The target was TusB, a small sulfur-relay protein from Escherichia coli O157:H7. Its binding site spanned a helix and neighbouring strands and loops, mixing charged and hydrophobic side chains.

Target sequence: MLHTLHRSPWLTDFAALLRLLSEGDELLLLQDGVTAAVDGNRYLESLRNAPIKVYALNEDLIARGLTGQISNDIIPIDYTDFVRLTVKHSGQMAW

Starting antibody Fv: VH: QITLKESGPTLVKPTQTLTLTCTFSGFSLSIGGIEVSWIRQPPGKALEWLASILLDVPISNNPSLKSRLTVTKDTSKNQVVLTMTNMDPVDTATYYCARSDYGDDYDGYFDVWGQGTLVTVSS VL: DIQMTQSPSSLSTSVGDRVTITCRASQGIYDNLAWYQQKPGKAPKLLIYAASNLQSGVASRFSGSGSGTDFTFTISSLQPEDVATYFCQQALRSPWTFGQGTKLEIK

Co-folded model of the target and the binder:
Amino acid sequence: MLHTLHRSPWLTDFAALLRLLSEGDELLLLQDGVTAAVDGNRYLESLRNAPIKVYALNEDLIARGLTGQISNDIIPIDYTDFVRLTVKHSGQMAW
Amino acid sequence: QITLKESGPTLVKPTQTLTLTCTFSGFSLSIGGIEVSWIRQPPGKALEWLASILLDVPISNNPSLKSRLTVTKDTSKNQVVLTMTNMDPVDTATYYCARSDYGDDYDGYFDVWGQGTLVTVSS
Amino acid sequence: DIQMTQSPSSLSTSVGDRVTITCRASQGIYDNLAWYQQKPGKAPKLLIYAASNLQSGVASRFSGSGSGTDFTFTISSLQPEDVATYFCQQALRSPWTFGQGTKLEIK
Repeated sequence: MLHTLHRSPWLTDFAALLRLLSEGDELLLLQDGVTAAVDGNRYLESLRNAPIKVYALNEDLIARGLTGQISNDIIPIDYTDFVRLTVKHSGQMAW
Repeated sequence: QITLKESGPTLVKPTQTLTLTCTFSGFSLSIGGIEVSWIRQPPGKALEWLASILLDVPISNNPSLKSRLTVTKDTSKNQVVLTMTNMDPVDTATYYCARSDYGDDYDGYFDVWGQGTLVTVSS
Repeated sequence: DIQMTQSPSSLSTSVGDRVTITCRASQGIYDNLAWYQQKPGKAPKLLIYAASNLQSGVASRFSGSGSGTDFTFTISSLQPEDVATYFCQQALRSPWTFGQGTKLEIK
């Protein structure tokens, strides 16, 4: 399952997102959701303990001036890698 | 048995357009999450990923190559075609096609390669 | 782009010896690393994926380990047919990038 986070984590039921994550799932941060990638925030600690990779769309990071503040645990990707993620997973869930 | 084979000219002149065809068997591009890539290796140098196609989405390595590269597929012929414009002697290399299968944990790993074809760009 | 640096660039050793080759990524790539064997005039052959998983049909003397930025490829007992160039590739994100290779020869 590919999970996508489109809103800031404090505007989303982040606890529900974490409970639904399973091994083999991946999380992609988009739009305002890329704020969850900022180093030192409490949502990042929860993601770090999850058995999944976390990606952030680089274009959305640039648009928000966040590229220098991102945790080393988050994988910045471009639109072409986004296409690959959507093909890799048979299902998608938006948050 | 899964196979890929590159075909096309072995000699081109500077400024000409190169067209290479990858013919494959033992799988179909219309089934599963299969990506076919073009990868080249200049003599004595590292491999360089050029371009791919996945679900009819062409993907290029970098902006300077992107303007020179077109990748298309013909599912009925089991073919992927690379077109590269404005060839230069620095483009002399062995050209490979290779596949990745996103359904088998081969994300970004090239599990099957063609034999390769040497393309020389020379006056 | 993620740069891959291999060491050593060449290696000459005896049949039966243990061979170790290293690969370093310019940033963390988790376990997203592959090892390939390329014999002269031939296409590359995938040996190991996801840092440590042996590809089907590959001899058990080949192994890989590591995560993050530092990776190791090992041949437990070198055989004459193992004369080749070996190189790593990161598979975390595009562009896919390759090490320059390690040329392995027998004394």

Residues are numbered sequentially along each chain, not by an antibody scheme. Every structure and outcome here came from computation, not from measurement.

At the start, target R84 formed a salt bridge with heavy-chain E35, hydrogen-bonded to heavy-chain Y102 and light-chain S94, and rested against light-chain W96. Heavy-chain D107 paired with target K88, light-chain N32 hydrogen-bonded to target K53, and light-chain Y30 and L92 covered target I75.

The first candidate combined heavy-chain I59D and Y102W with light-chain R93I, and its predicted affinity stayed about level. Heavy-chain D59 lost the isoleucine's contacts with target T80 and R84, while heavy-chain W102 still lay against target R84 and K88 but lacked the tyrosine's hydrogen bond. Light-chain I93 settled against target D81. Losses and gains may have cancelled, and the starting design was retained.

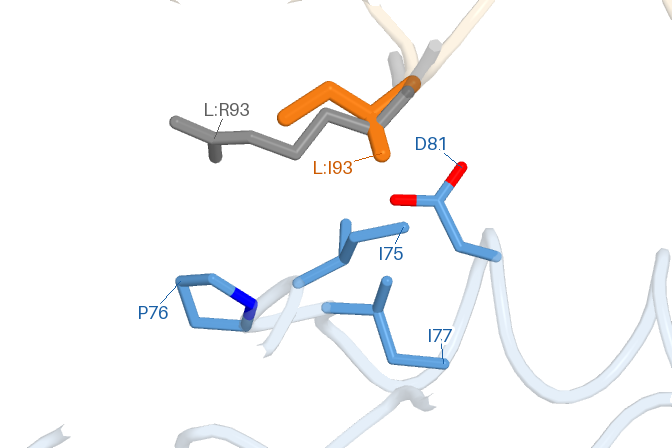
Light-chain R93I beside target I75, P76, I77 and D81, with the old side chain gray, the new one orange and target residues blue. Only one of the repeated predictions is pictured each time, with dashes for its possible hydrogen bonds; the discussion ignores those that don't recur across predictions.

Predicted binding after light-chain S94K was weaker. The serine had hydrogen-bonded to target D81 and R84, whereas the lysine could not be placed reliably. A long, positive side chain probably fitted poorly so near an arginine. The swap was dropped.

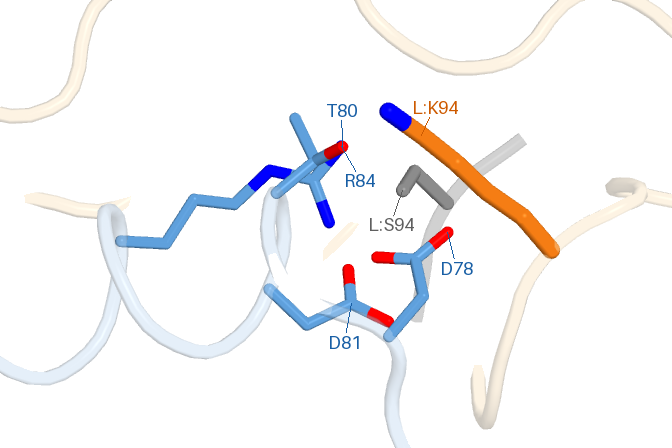
Light-chain S94K with target D78, T80, D81 and R84.

With light-chain N32D in place, predicted binding rose. A hydrogen bond to target K53 became a salt bridge. Aspartate is nearly the same size as asparagine, so it likely added charge attraction without disturbing the geometry. This became the best design so far.

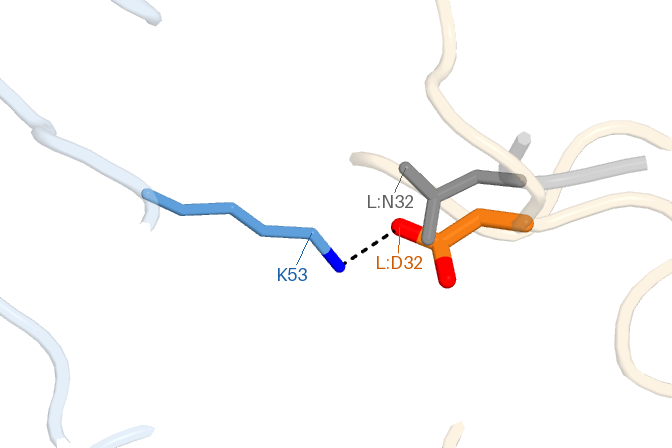
Light-chain N32D with target K53.

Following heavy-chain Y102F with light-chain D32E and R93W, the modelled complex was far less stable. The old residues had supplied, respectively, a hydrogen bond to target R84, the bridge to target K53 and contact with target I77. None of their replacements had a well-defined position, so the contacts could not identify a cause. All three were discarded.

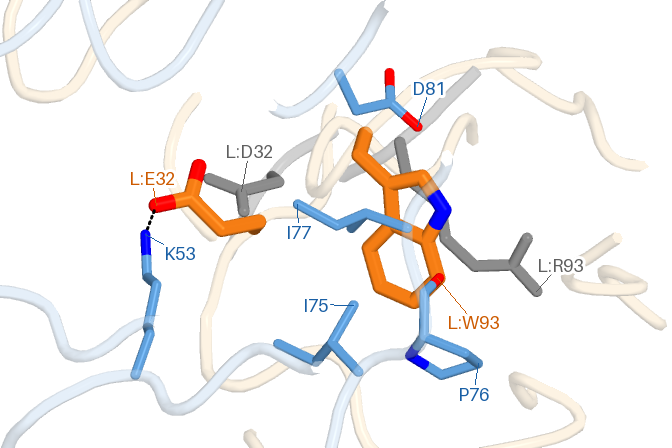
Light-chain R93W and D32E with target K53, I75, P76, I77 and D81.

For the heavy-chain L55Q candidate, predicted affinity was about level with the best design so far. The leucine had made no lasting contact, while the glutamine reached target V87. Nearby, heavy-chain Y102 gained packing but lost its hydrogen bond to target R84, perhaps an even trade. The leucine stayed.

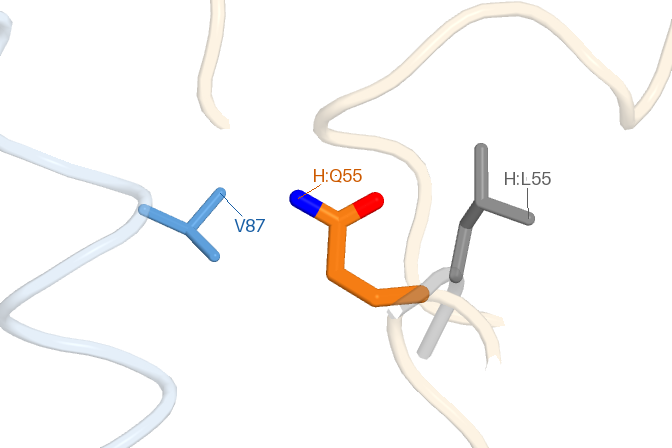
Heavy-chain L55Q with target V87.

Computed binding after light-chain D32E alone was weaker. The glutamate still formed a salt bridge with target K53 and also lay against it, so the contacts did not readily explain the drop. Its extra methylene may have made the bridge more costly to hold in position. Aspartate was kept.

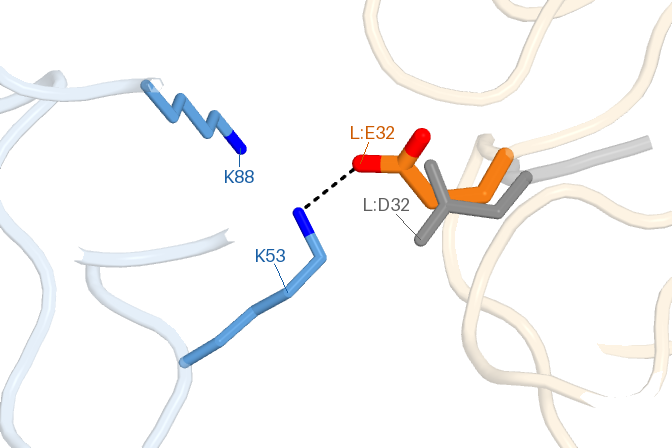
Light-chain D32E with target K53 and K88.

With light-chain Y30F, L92F and S94H in place, predicted binding fell. All three positions kept their contacts, and light-chain F92 added a backbone hydrogen bond to target R84. That arginine, however, lost its bridge to heavy-chain E35 and its hydrogen bond to heavy-chain Y102, pairing instead with heavy-chain D107. This rearrangement may have been the cost, though no single swap could be blamed. None was kept.

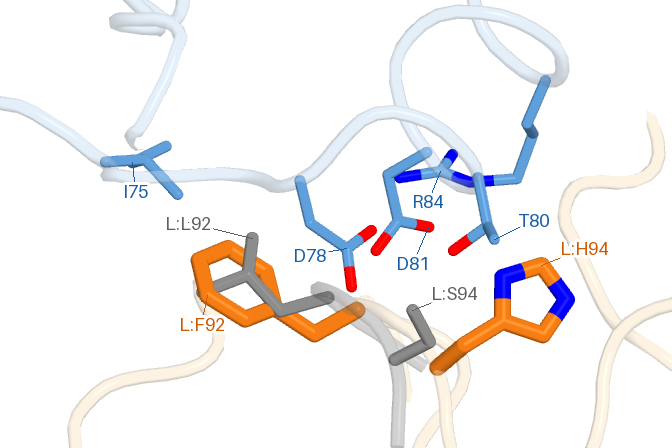
Light-chain S94H and L92F with target I75, D78, T80, D81 and R84.

Following light-chain D32Y, the complex was predicted to be less stable. The tyrosine hydrogen-bonded to target E26, Y55 and K88 but gave up the salt bridge to target K53, which turned to light-chain D31. Together with the asparagine and glutamate results, this suggested that the position suited a side chain both short and negative. Aspartate again stayed.

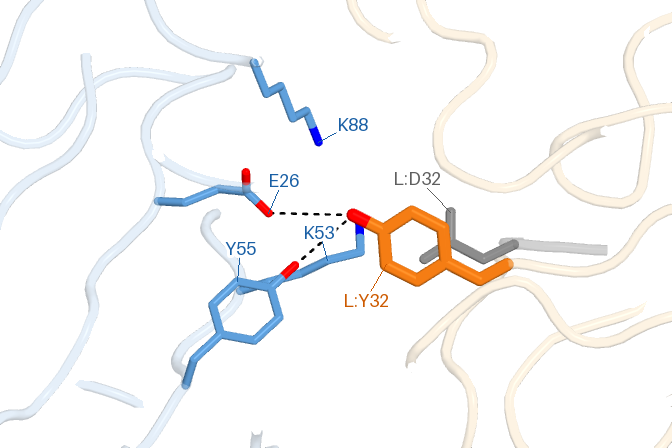
Light-chain D32Y with target E26, K53, Y55 and K88.

For the candidate carrying heavy-chain S60D and D107F with light-chain R93Y, predicted affinity fell. Heavy-chain D60 lost the serine's contact with target T80, and light-chain Y93 lay on target I75 and P76 instead of I77. Heavy-chain F107 touched target R84 and K88 but could not form the aspartate's salt bridge to the lysine. That loss was a plausible cause, though it was not isolated. The set was dropped.

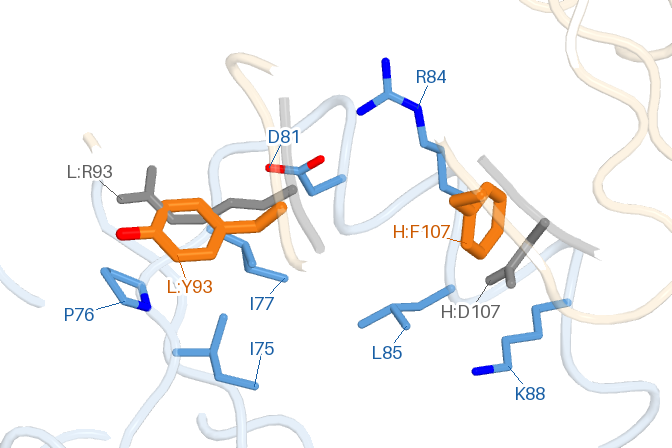
Light-chain R93Y and heavy-chain D107F with target residues including I75, P76, I77, R84 and K88.

Modelled binding after heavy-chain S60D alone was about the same. This time the aspartate kept contact with target T80 and bridged to target R84, but it also sat near the negative target D78 and D81, so attraction and repulsion may have balanced. The previous candidate's decline therefore probably involved its other swaps or the combination. Serine was retained.

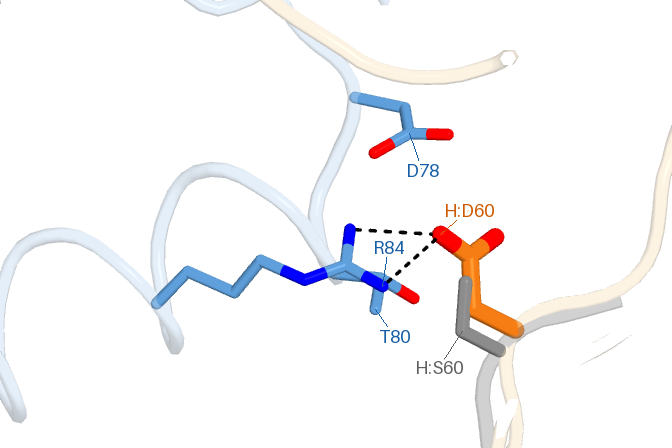
Heavy-chain S60D with target D78, T80 and R84.

With light-chain W96Y in place, predicted binding probably fell. The tyrosine rested against target R84, as the tryptophan had, and added a hydrogen bond to it. The contacts showed no clear loss, although tryptophan's larger ring may offer arginine a better surface. The swap was not carried forward.

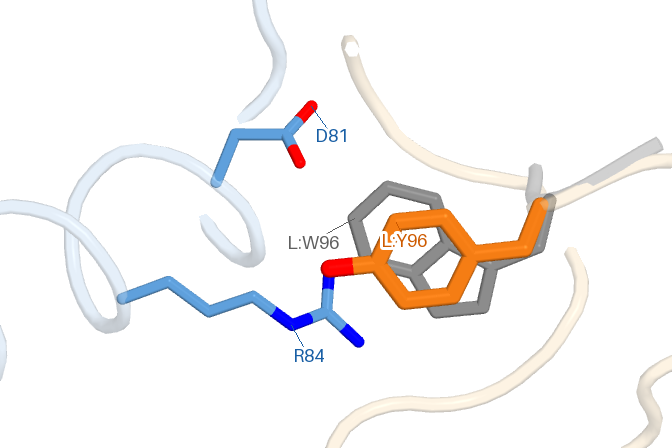
Light-chain W96Y with target D81 and R84.

Following heavy-chain P58V, the modelled complex was more stable. The proline had made no consistent contact, and the valine only grazed target T80 and V83, which seemed too little to explain the gain. Proline constrains the backbone, so replacing it may have let the CDR-H2 loop settle more comfortably. This became the best design so far, with light-chain N32D still in place.

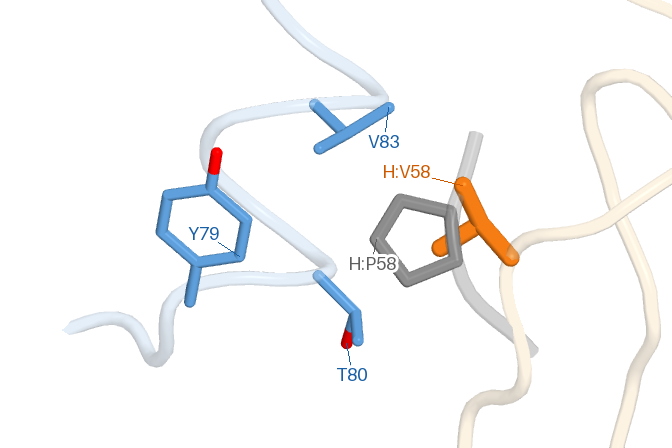
Heavy-chain P58V with target Y79, T80 and V83.

For the heavy-chain G32I candidate, computed affinity stayed roughly level. The isoleucine pressed against target V87, which the glycine had only brushed, while light-chain R93 lost contact with target P76. The extra hydrophobic contact brought no evident net benefit, and glycine stayed.

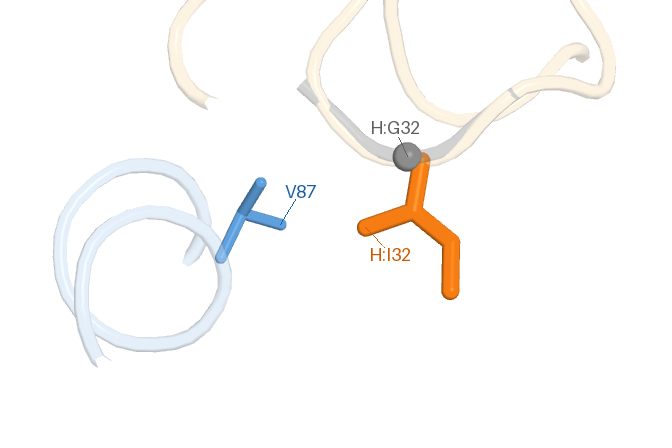
Heavy-chain G32I with target V87.

Predicted binding after heavy-chain S60Y was far weaker. In the best design so far, the serine hydrogen-bonded to target T80 and R84, but the tyrosine found no dependable position. Since the small aspartate had been tolerated here, the ring was probably too bulky. The swap was rejected.

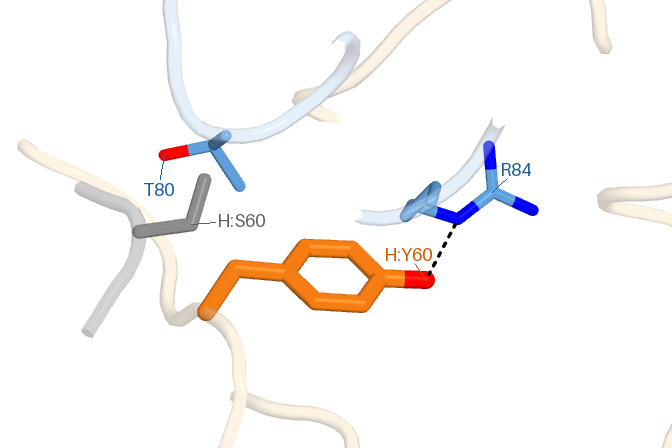
Heavy-chain S60Y with target T80 and R84.

With heavy-chain V58L in place, modelled binding stayed about level. The leucine made fuller contact with target T80 and V83 than the valine had, while light-chain Y30 and R93 lost contact with target I75 and P76, respectively. This fitted the idea that removing proline mattered more than adding bulk. Valine was kept.

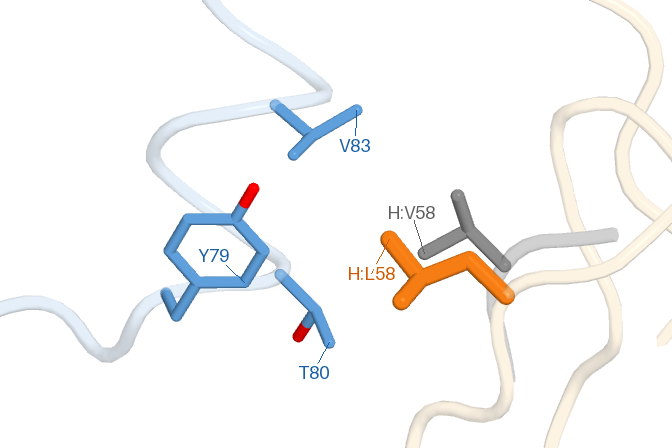
Heavy-chain V58L with target Y79, T80 and V83.

Following heavy-chain G103R and Y106K with light-chain L92I, the complex was predicted to be more stable. Neither new heavy-chain residue held a lasting contact with the target, and their predecessors had made little or none. Light-chain I92 stayed on target I75 and exchanged target K53 for Y55. Elsewhere, target R84 gained a hydrogen bond to heavy-chain S52 and lost one to heavy-chain Y102. Heavy-chain L54 came against target R84 and V87, while heavy-chain S60 let go of target T80. The gain may have come from this wider resettling and could not be credited to one swap. All three were kept.

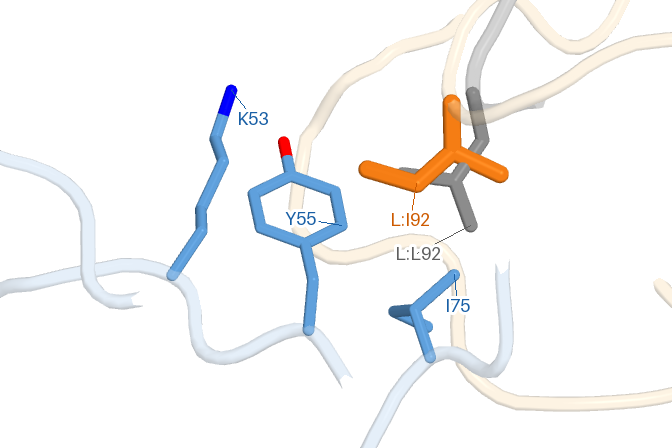
Light-chain L92I with target K53, Y55 and I75.

That candidate was the best overall, carrying heavy-chain P58V, G103R and Y106K with light-chain N32D and L92I. Its predicted binding was far better than that of the starting design, and its interface was modelled with confidence.

Final design: VH: QITLKESGPTLVKPTQTLTLTCTFSGFSLSIGGIEVSWIRQPPGKALEWLASILLDVVISNNPSLKSRLTVTKDTSKNQVVLTMTNMDPVDTATYYCARSDYRDDKDGYFDVWGQGTLVTVSS VL: DIQMTQSPSSLSTSVGDRVTITCRASQGIYDDLAWYQQKPGKAPKLLIYAASNLQSGVASRFSGSGSGTDFTFTISSLQPEDVATYFCQQAIRSPWTFGQGTKLEIK

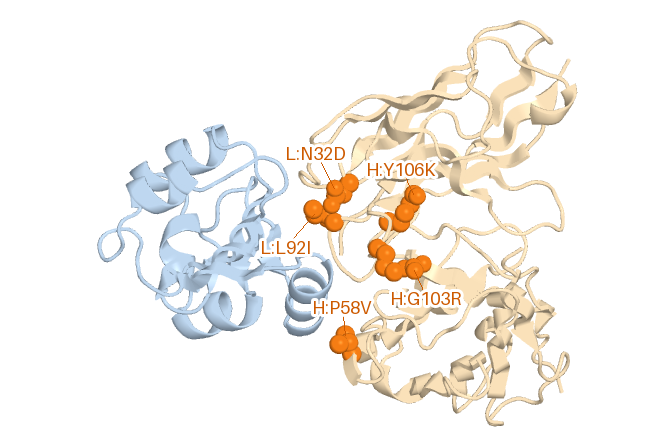
The final complex, with the target pale blue, the binder pale orange and side chains that differ from the start as orange spheres.

Overall, the predictions favored a binder that met the target's three positive residues with acidic partners: heavy-chain E35 for target R84, heavy-chain D107 for target K88, and light-chain D31 and D32 for target K53. The evidence was clearest at light-chain position 32, where aspartate outperformed asparagine, glutamate and tyrosine. Around target T80, D81 and R84, they favored small polar side chains at heavy-chain position 60 and light-chain position 94, and probably tryptophan at light-chain position 96.

Hydrophobic and aromatic residues completed the modelled interface, with light-chain Y30 and I92 over target I75 and heavy-chain L54, L55 and Y102 around target V87. Beside target V83, heavy-chain position 58 suited valine or leucine better than proline. The predictions argued against a bulky ring at heavy-chain position 60, lysine at light-chain position 94, and trading a well-placed salt bridge for additional neutral contacts.